Designing a nanobody against serine and arginine rich splicing factor 11

The starting design is a 125-residue nanobody that sits against helices and a neighboring strand of serine and arginine rich splicing factor 11. Nobody has measured binding here, and every structure and outcome comes from a computational prediction. Residues are numbered sequentially along each chain, not by an antibody scheme.

Target: MNCTTNVVQVTNVSPSTTSEQMRMLFGFLGTIEELKLFPPDESPLPVTSRVCFVKFQESESVGVSQHLTNTVFVDRALIVVPFAEEGKSRAPSLMAESGPLPANRGL

Starting design: QVQLQESGGGLVQPGGSLRLSCAASGLTGIILIMGWFRQAPGKEREFVAMILSSSGYTDYADSVKGRFTISRDNGKNTVYLQMDSLKPEDTAVYYCAALSTTRRGDREYLPGISWGQGTQVTVSS

Here is the predicted structure of the unmutated complex.
Amino acid sequence: MNCTTNVVQVTNVSPSTTSEQMRMLFGFLGTIEELKLFPPDESPLPVTSRVCFVKFQESESVGVSQHLTNTVFVDRALIVVPFAEEGKSRAPSLMAESGPLPANRGL
Amino acid sequence: QVQLQESGGGLVQPGGSLRLSCAASGLTGIILIMGWFRQAPGKEREFVAMILSSSGYTDYADSVKGRFTISRDNGKNTVYLQMDSLKPEDTAVYYCAALSTTRRGDREYLPGISWGQGTQVTVSS
Repeated sequence: MNCTTNVVQVTNVSPSTTSEQMRMLFGFLGTIEELKLFPPDESPLPVTSRVCFVKFQESESVGVSQHLTNTVFVDRALIVVPFAEEGKSRAPSLMAESGPLPANRGL
Repeated sequence: QVQLQESGGGLVQPGGSLRLSCAASGLTGIILIMGWFRQAPGKEREFVAMILSSSGYTDYADSVKGRFTISRDNGKNTVYLQMDSLKPEDTAVYYCAALSTTRRGDREYLPGISWGQGTQVTVSS
């Protein structure tokens, strides 16, 4: 069975992490089509962590990016897993909120 | 401020080999990822190879798989790009890049990307 996705869910993200910092990190791993950070950068909500969803142009980038699991970014170790491939819970759609597509490997 | 210095570029015949080096200095935090990008005249910069510092996991652009190998020294301050079976299409300026943390301002460790100045690789037919 070949279960593929172009999206990763990134949890345990520092509340001080911005969407631009996430783009720098995950752009090293693949071309990003969409990226959404919750709560968003401008949100005033006091949170202890954030969740980020990253949609890549190529599904192989999902596998590459999972190697960032347990990497300390800002102040805590990230958890990176494929999203929607297993169908356990639903994330908000990424498509309506993408910025411009980055160049190859977003750097 | 992290500074990256590339070396090892030059002129080589098709089918030849070169080894690029990238040394990092001025590090006040840790390096998370190091990699190589290249830019041919009139083209956008493209990914070549990267290595994750924590696990040593490597990845490559499809166009170089099987021909190029990225590696690190034991001290993890220098990365190498071994380029074998070079083709005229590999002609470009090769840039080292690093994603690292640095100590700046009010925040202890802010992530940022540093770039080398580039080293020219020319594969003449």

The binder's I33, F37 and L99 gather around F28 on a target helix, while its L52, Y57 and D59 meet a second helix bearing V64, H67 and L68. The binder's L32 and P111 rest on the strand residue F73, and its framework touches the target's tail at R105 and L107. Each step is compared with the working design, the best so far.

Step 1. Does the L52->S variant hold on to the target more tightly? Prediction: seemingly not; its grip loosens greatly. In CDR2, leucine lies against the target's H67 and L68, whereas the serine variant finds no reliable binding pose. A small polar side chain probably leaves that patch uncovered.

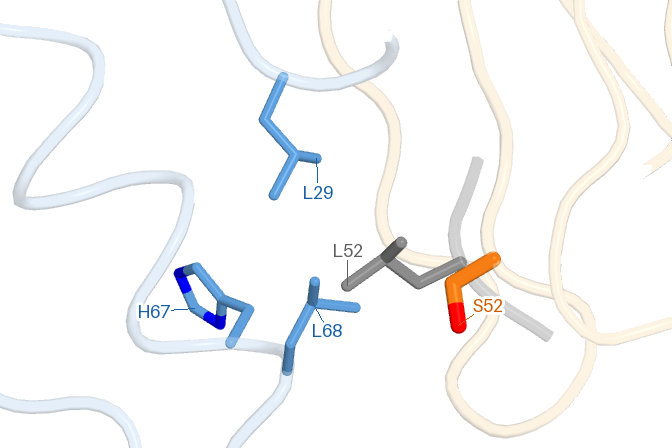
L52->S near target L29, H67 and L68, with the old side chain in gray, the new one in orange and target residues in blue. The close-ups each come from a single predicted structure, whose polar contacts are dashed; the description keeps to bonds found in a majority of the models.

Step 2. What does P111->V do to affinity? Prediction: nothing discernible. This CDR3 proline touches the target's Q21 and F73, but valine makes no lasting contact. The binder's L110 picks up F73 while its I113 loses M24, so gains and losses may cancel. Proline stays.

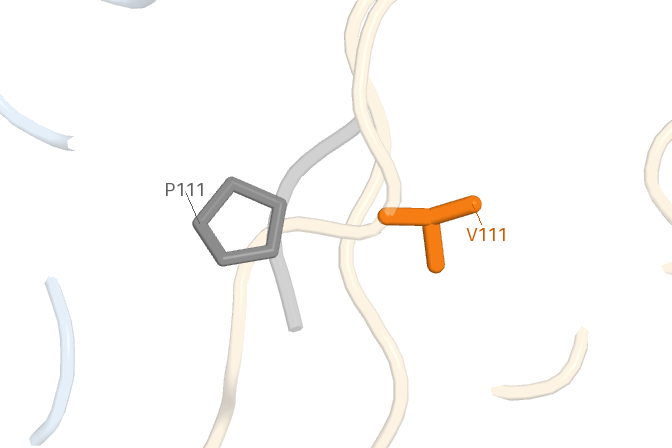
P111->V, with the old binder laid onto the new pose and no target residue close enough to draw.

Step 3. Does I33->L improve binding? Prediction: no, it is a large regression. The CDR1 isoleucine presses on the target's F28, and with leucine the complex becomes uncertain. The two are equally large and similarly hydrophobic, which suggests that the position of the branch matters.

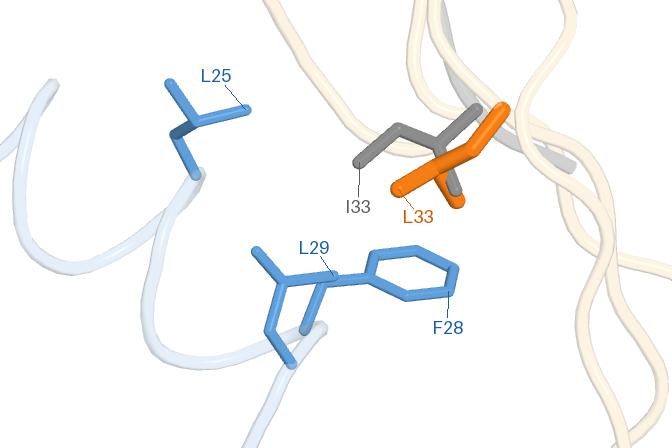
I33->L beside target L25, F28 and L29.

Step 4. Does D59->M weaken or strengthen the association? Prediction: it weakens it sharply. The CDR2 aspartate touches the target's V64 and forms a salt bridge with R105. No convincing pose emerges with methionine, plausibly because a neutral side chain cannot pair with the arginine's charge.

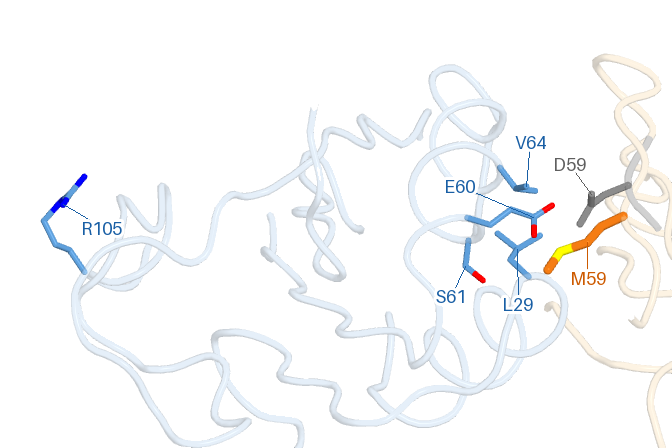
D59->M among target L29, E60, S61, V64 and R105.

Step 5. Does the I33->M variant grip more tightly? Prediction: seemingly not; it is far looser. The isoleucine contact with target F28 gives way to an unsettled complex. Methionine is hydrophobic too, but flexible and unbranched, so again shape appears to count.

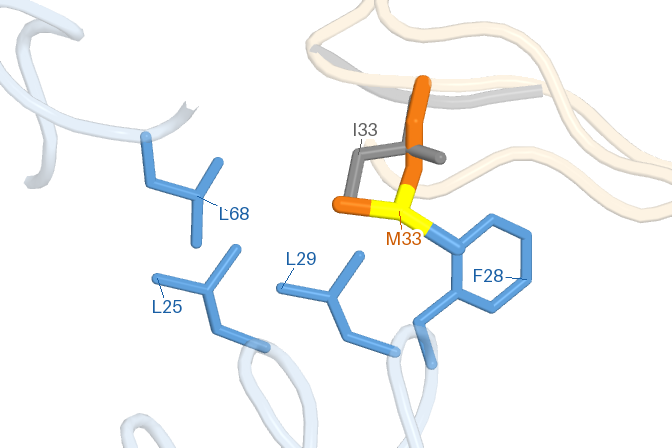
I33->M near target L25, F28, L29 and L68.

Step 6. How does G35->Q affect affinity? Prediction: affinity falls steeply. This CDR1 glycine only grazes the target's F28, and the glutamine variant cannot be placed with confidence. Glycine may leave room for the aromatic ring that a long polar side chain would crowd.

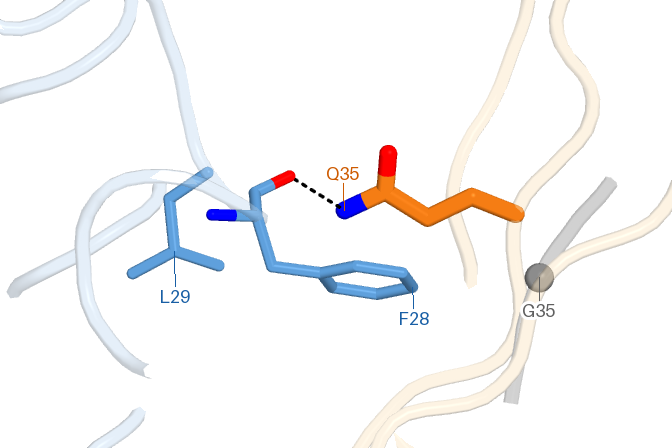
G35->Q next to target F28 and L29.

Step 7. Is L32->Q/L52->Y an improvement in binding? Prediction: no, a major regression. The original leucines cover target F73 and the H67 and L68 patch, respectively, and the variant has no dependable pose. Added polarity in CDR1 or added bulk in CDR2 could be responsible; this pair cannot separate them.

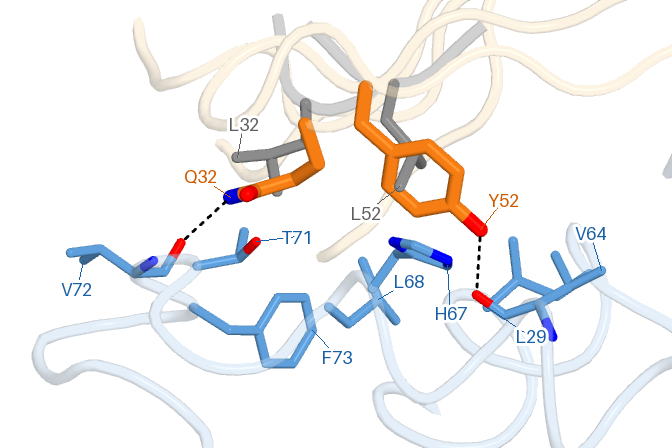
L32->Q/L52->Y with target L29, V64, H67, L68, T71, V72 and F73.

Step 8. Does I33->G weaken or strengthen the association? Prediction: it weakens it. Glycine removes the side chain that meets target F28, and the pose is left in doubt. The loss is milder than with leucine or methionine, perhaps because a gap costs less than a poor fit.

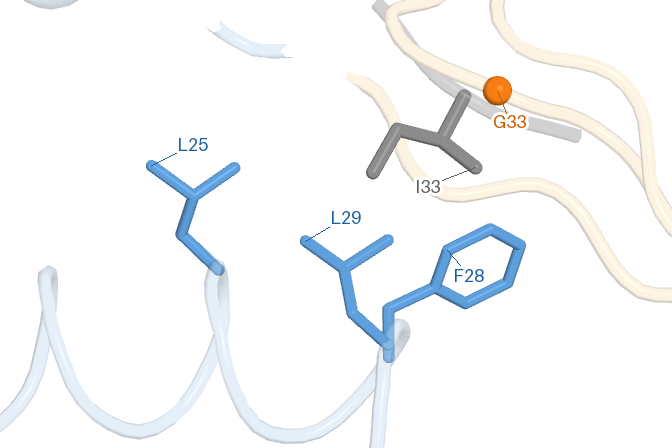
I33->G beside target L25, F28 and L29.

Step 9. Does the I113->W variant hold on more tightly? Prediction: seemingly not; its hold slackens greatly. This CDR3 isoleucine nestles against the target's M24 and L107. Tryptophan yields no trustworthy complex, and its double ring may be too large for the space.

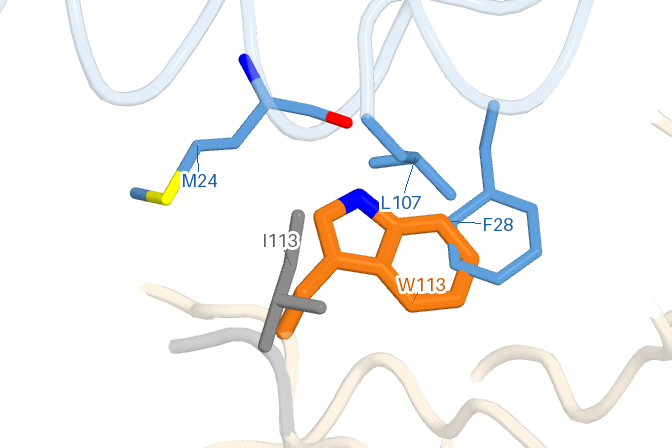
I113->W near target M24, F28 and L107, with the variant laid onto the earlier pose.

Step 10. What is the effect of L99->A on affinity? Prediction: affinity decreases. Leucine reaches from CDR3 to the target's L25 and F28, while the alanine variant has no clear placement. A lone methyl group is probably too short to cover this hydrophobic surface.

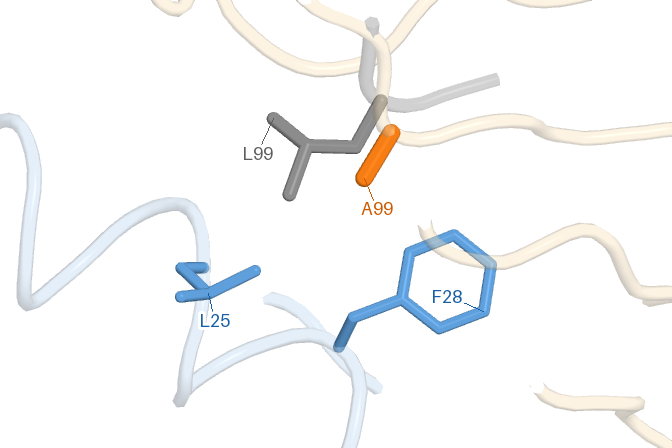
L99->A facing target L25 and F28.

Step 11. Does L32->V/L52->S improve binding? Prediction: no, it is much worse. Both leucines shrink, one at target F73 and the other at H67 and L68, and no reliable pose remains. L52->S alone already incurs a large predicted loss, so this says little about valine.

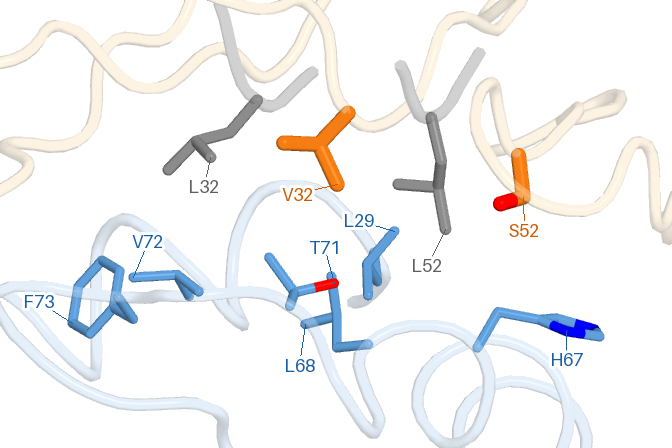
L32->V/L52->S with target L29, H67, L68, T71, V72 and F73.

Step 12. Does L52->Q weaken or strengthen the association? Prediction: it weakens it severely. Glutamine is closer to leucine in size than serine is, yet the fit against target H67 and L68 again gives way to an uncertain complex. The site seems to need a nonpolar side chain as well as enough volume.

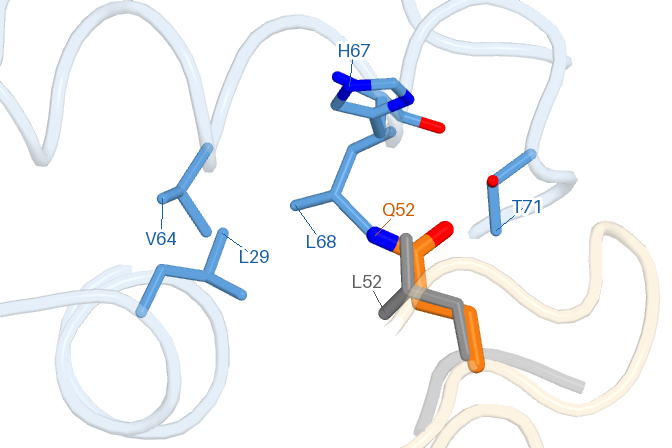
L52->Q near target L29, V64, H67, L68 and T71, with the variant laid onto the earlier pose.

Step 13. Does the L110->N variant hold the target more tightly? Prediction: seemingly yes. The CDR3 leucine just brushes the target's Q21, and asparagine has no persistent contact, so contacts do not explain the gain. A polar residue may better suit a position that buries little against the target. N110 enters the working design.

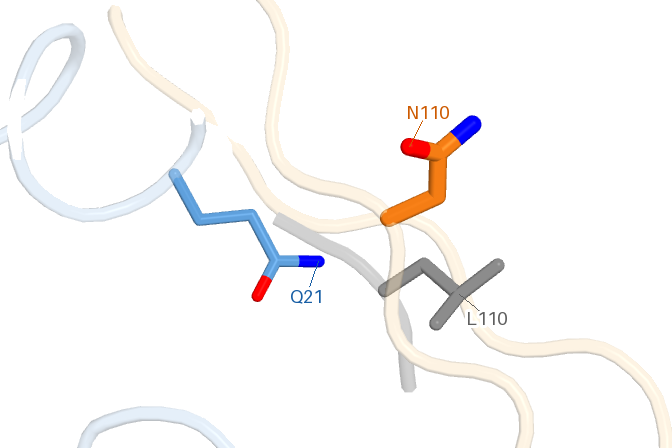
L110->N near target Q21.

Step 14. How does L99->V affect affinity? Prediction: there is no discernible effect. In the working design, leucine touches target M24, L25 and F28, and the shorter valine keeps only F28. New contacts may compensate, as the binder's L32 reaches T71 and its E108 and P111 reach V74. Leucine is retained.

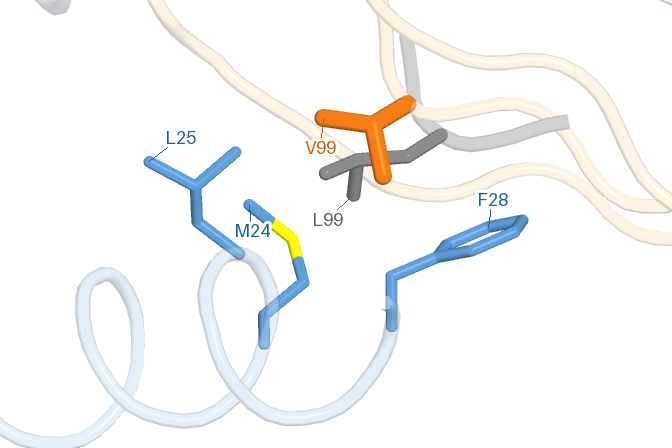
L99->V facing target M24, L25 and F28.

Step 15. Is S55->N/A98->G an improvement? Prediction: no; binding is neither better nor worse. In CDR2, asparagine forms a hydrogen bond to the backbone of target H67, where serine has no stable contact. In CDR3, glycine skims F28 just as alanine does. An added hydrogen bond need not bring a net gain, and neither substitution is kept.

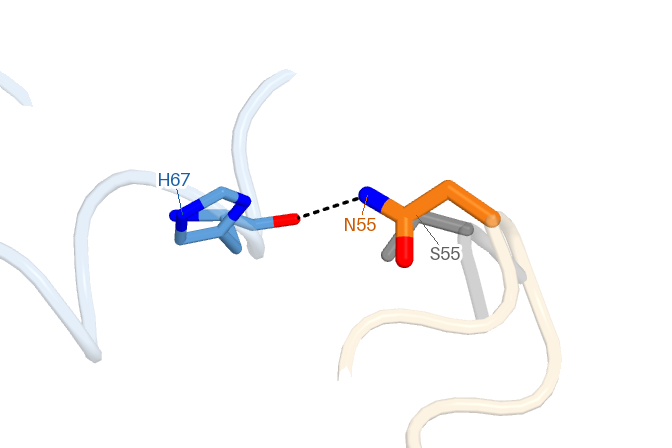
S55->N beside target H67.

Step 16. Does D106->P/P111->V weaken or strengthen the association? Prediction: it strengthens it greatly. Neither aspartate nor proline at binder position 106 has a lasting target contact, but V111 keeps the old proline's contacts with Q21 and F73 and adds M24. Elsewhere, the binder's M50 gains L29, T101 gains F73 and I113 gains F28.

The new proline may stiffen CDR3 in a shape that seats valine well. Still, P111->V makes no predicted difference by itself before N110 is present, and D106->P has no separate test, so neither can claim the credit. Both join the working design.

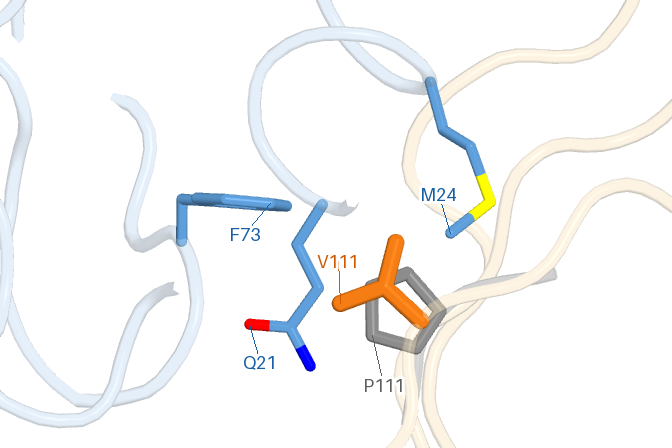
P111->V against target Q21, M24 and F73.

Step 17. Does the T101->Q variant grip more tightly? Prediction: seemingly yes. Like threonine, this CDR3 glutamine lies against the target's F73, and it adds a hydrogen bond to the backbone of V74. Its longer side chain probably lets the amide reach that loop without giving up the ring. Q101 is kept.

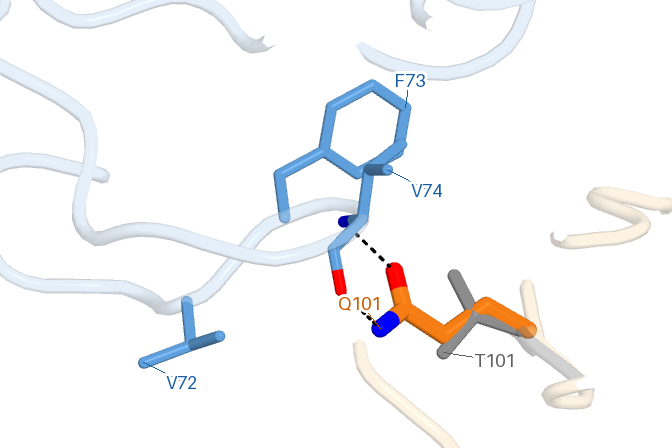
T101->Q near target V72, F73 and V74, with the old binder laid onto the new pose.

The best design carries T101->Q/D106->P/L110->N/P111->V, all in CDR3. It is predicted to bind far better than the start, with a confidently modelled interface.

Final design: QVQLQESGGGLVQPGGSLRLSCAASGLTGIILIMGWFRQAPGKEREFVAMILSSSGYTDYADSVKGRFTISRDNGKNTVYLQMDSLKPEDTAVYYCAALSQTRRGPREYNVGISWGQGTQVTVSS

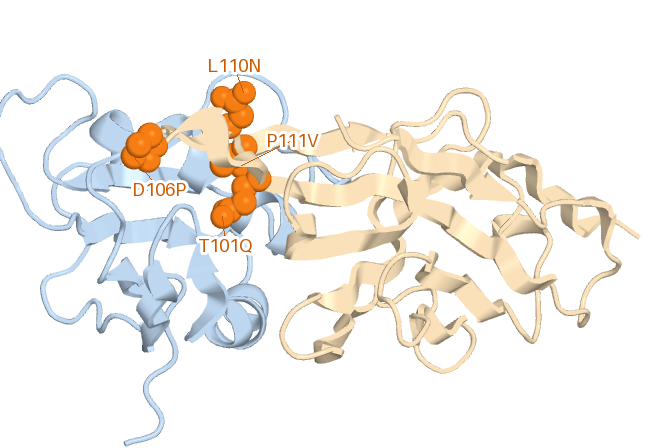
The final complex, with the target in pale blue, the binder in pale orange and side chains that differ from the start as orange spheres.

The predictions favor a binder that closely covers the hydrophobic helix face formed by the target's M24, L25, F28 and L29. On the binder, that means isoleucine at 33, glycine at 35, leucine or valine at 99 and isoleucine rather than tryptophan at 113. They also favor L52 against target H67 and L68, and the negative charge of D59 opposite R105.

The target's F73 is covered by the binder's L32, Q101 and V111, with Q101 also bonding to the neighboring backbone. In the surrounding loop, the predictions favor asparagine at 110 and P106 together with V111. They argue against reshaping position 33, crowding 35 or 113, cutting 99 down to alanine, making 52 polar and giving up the salt bridge at 59.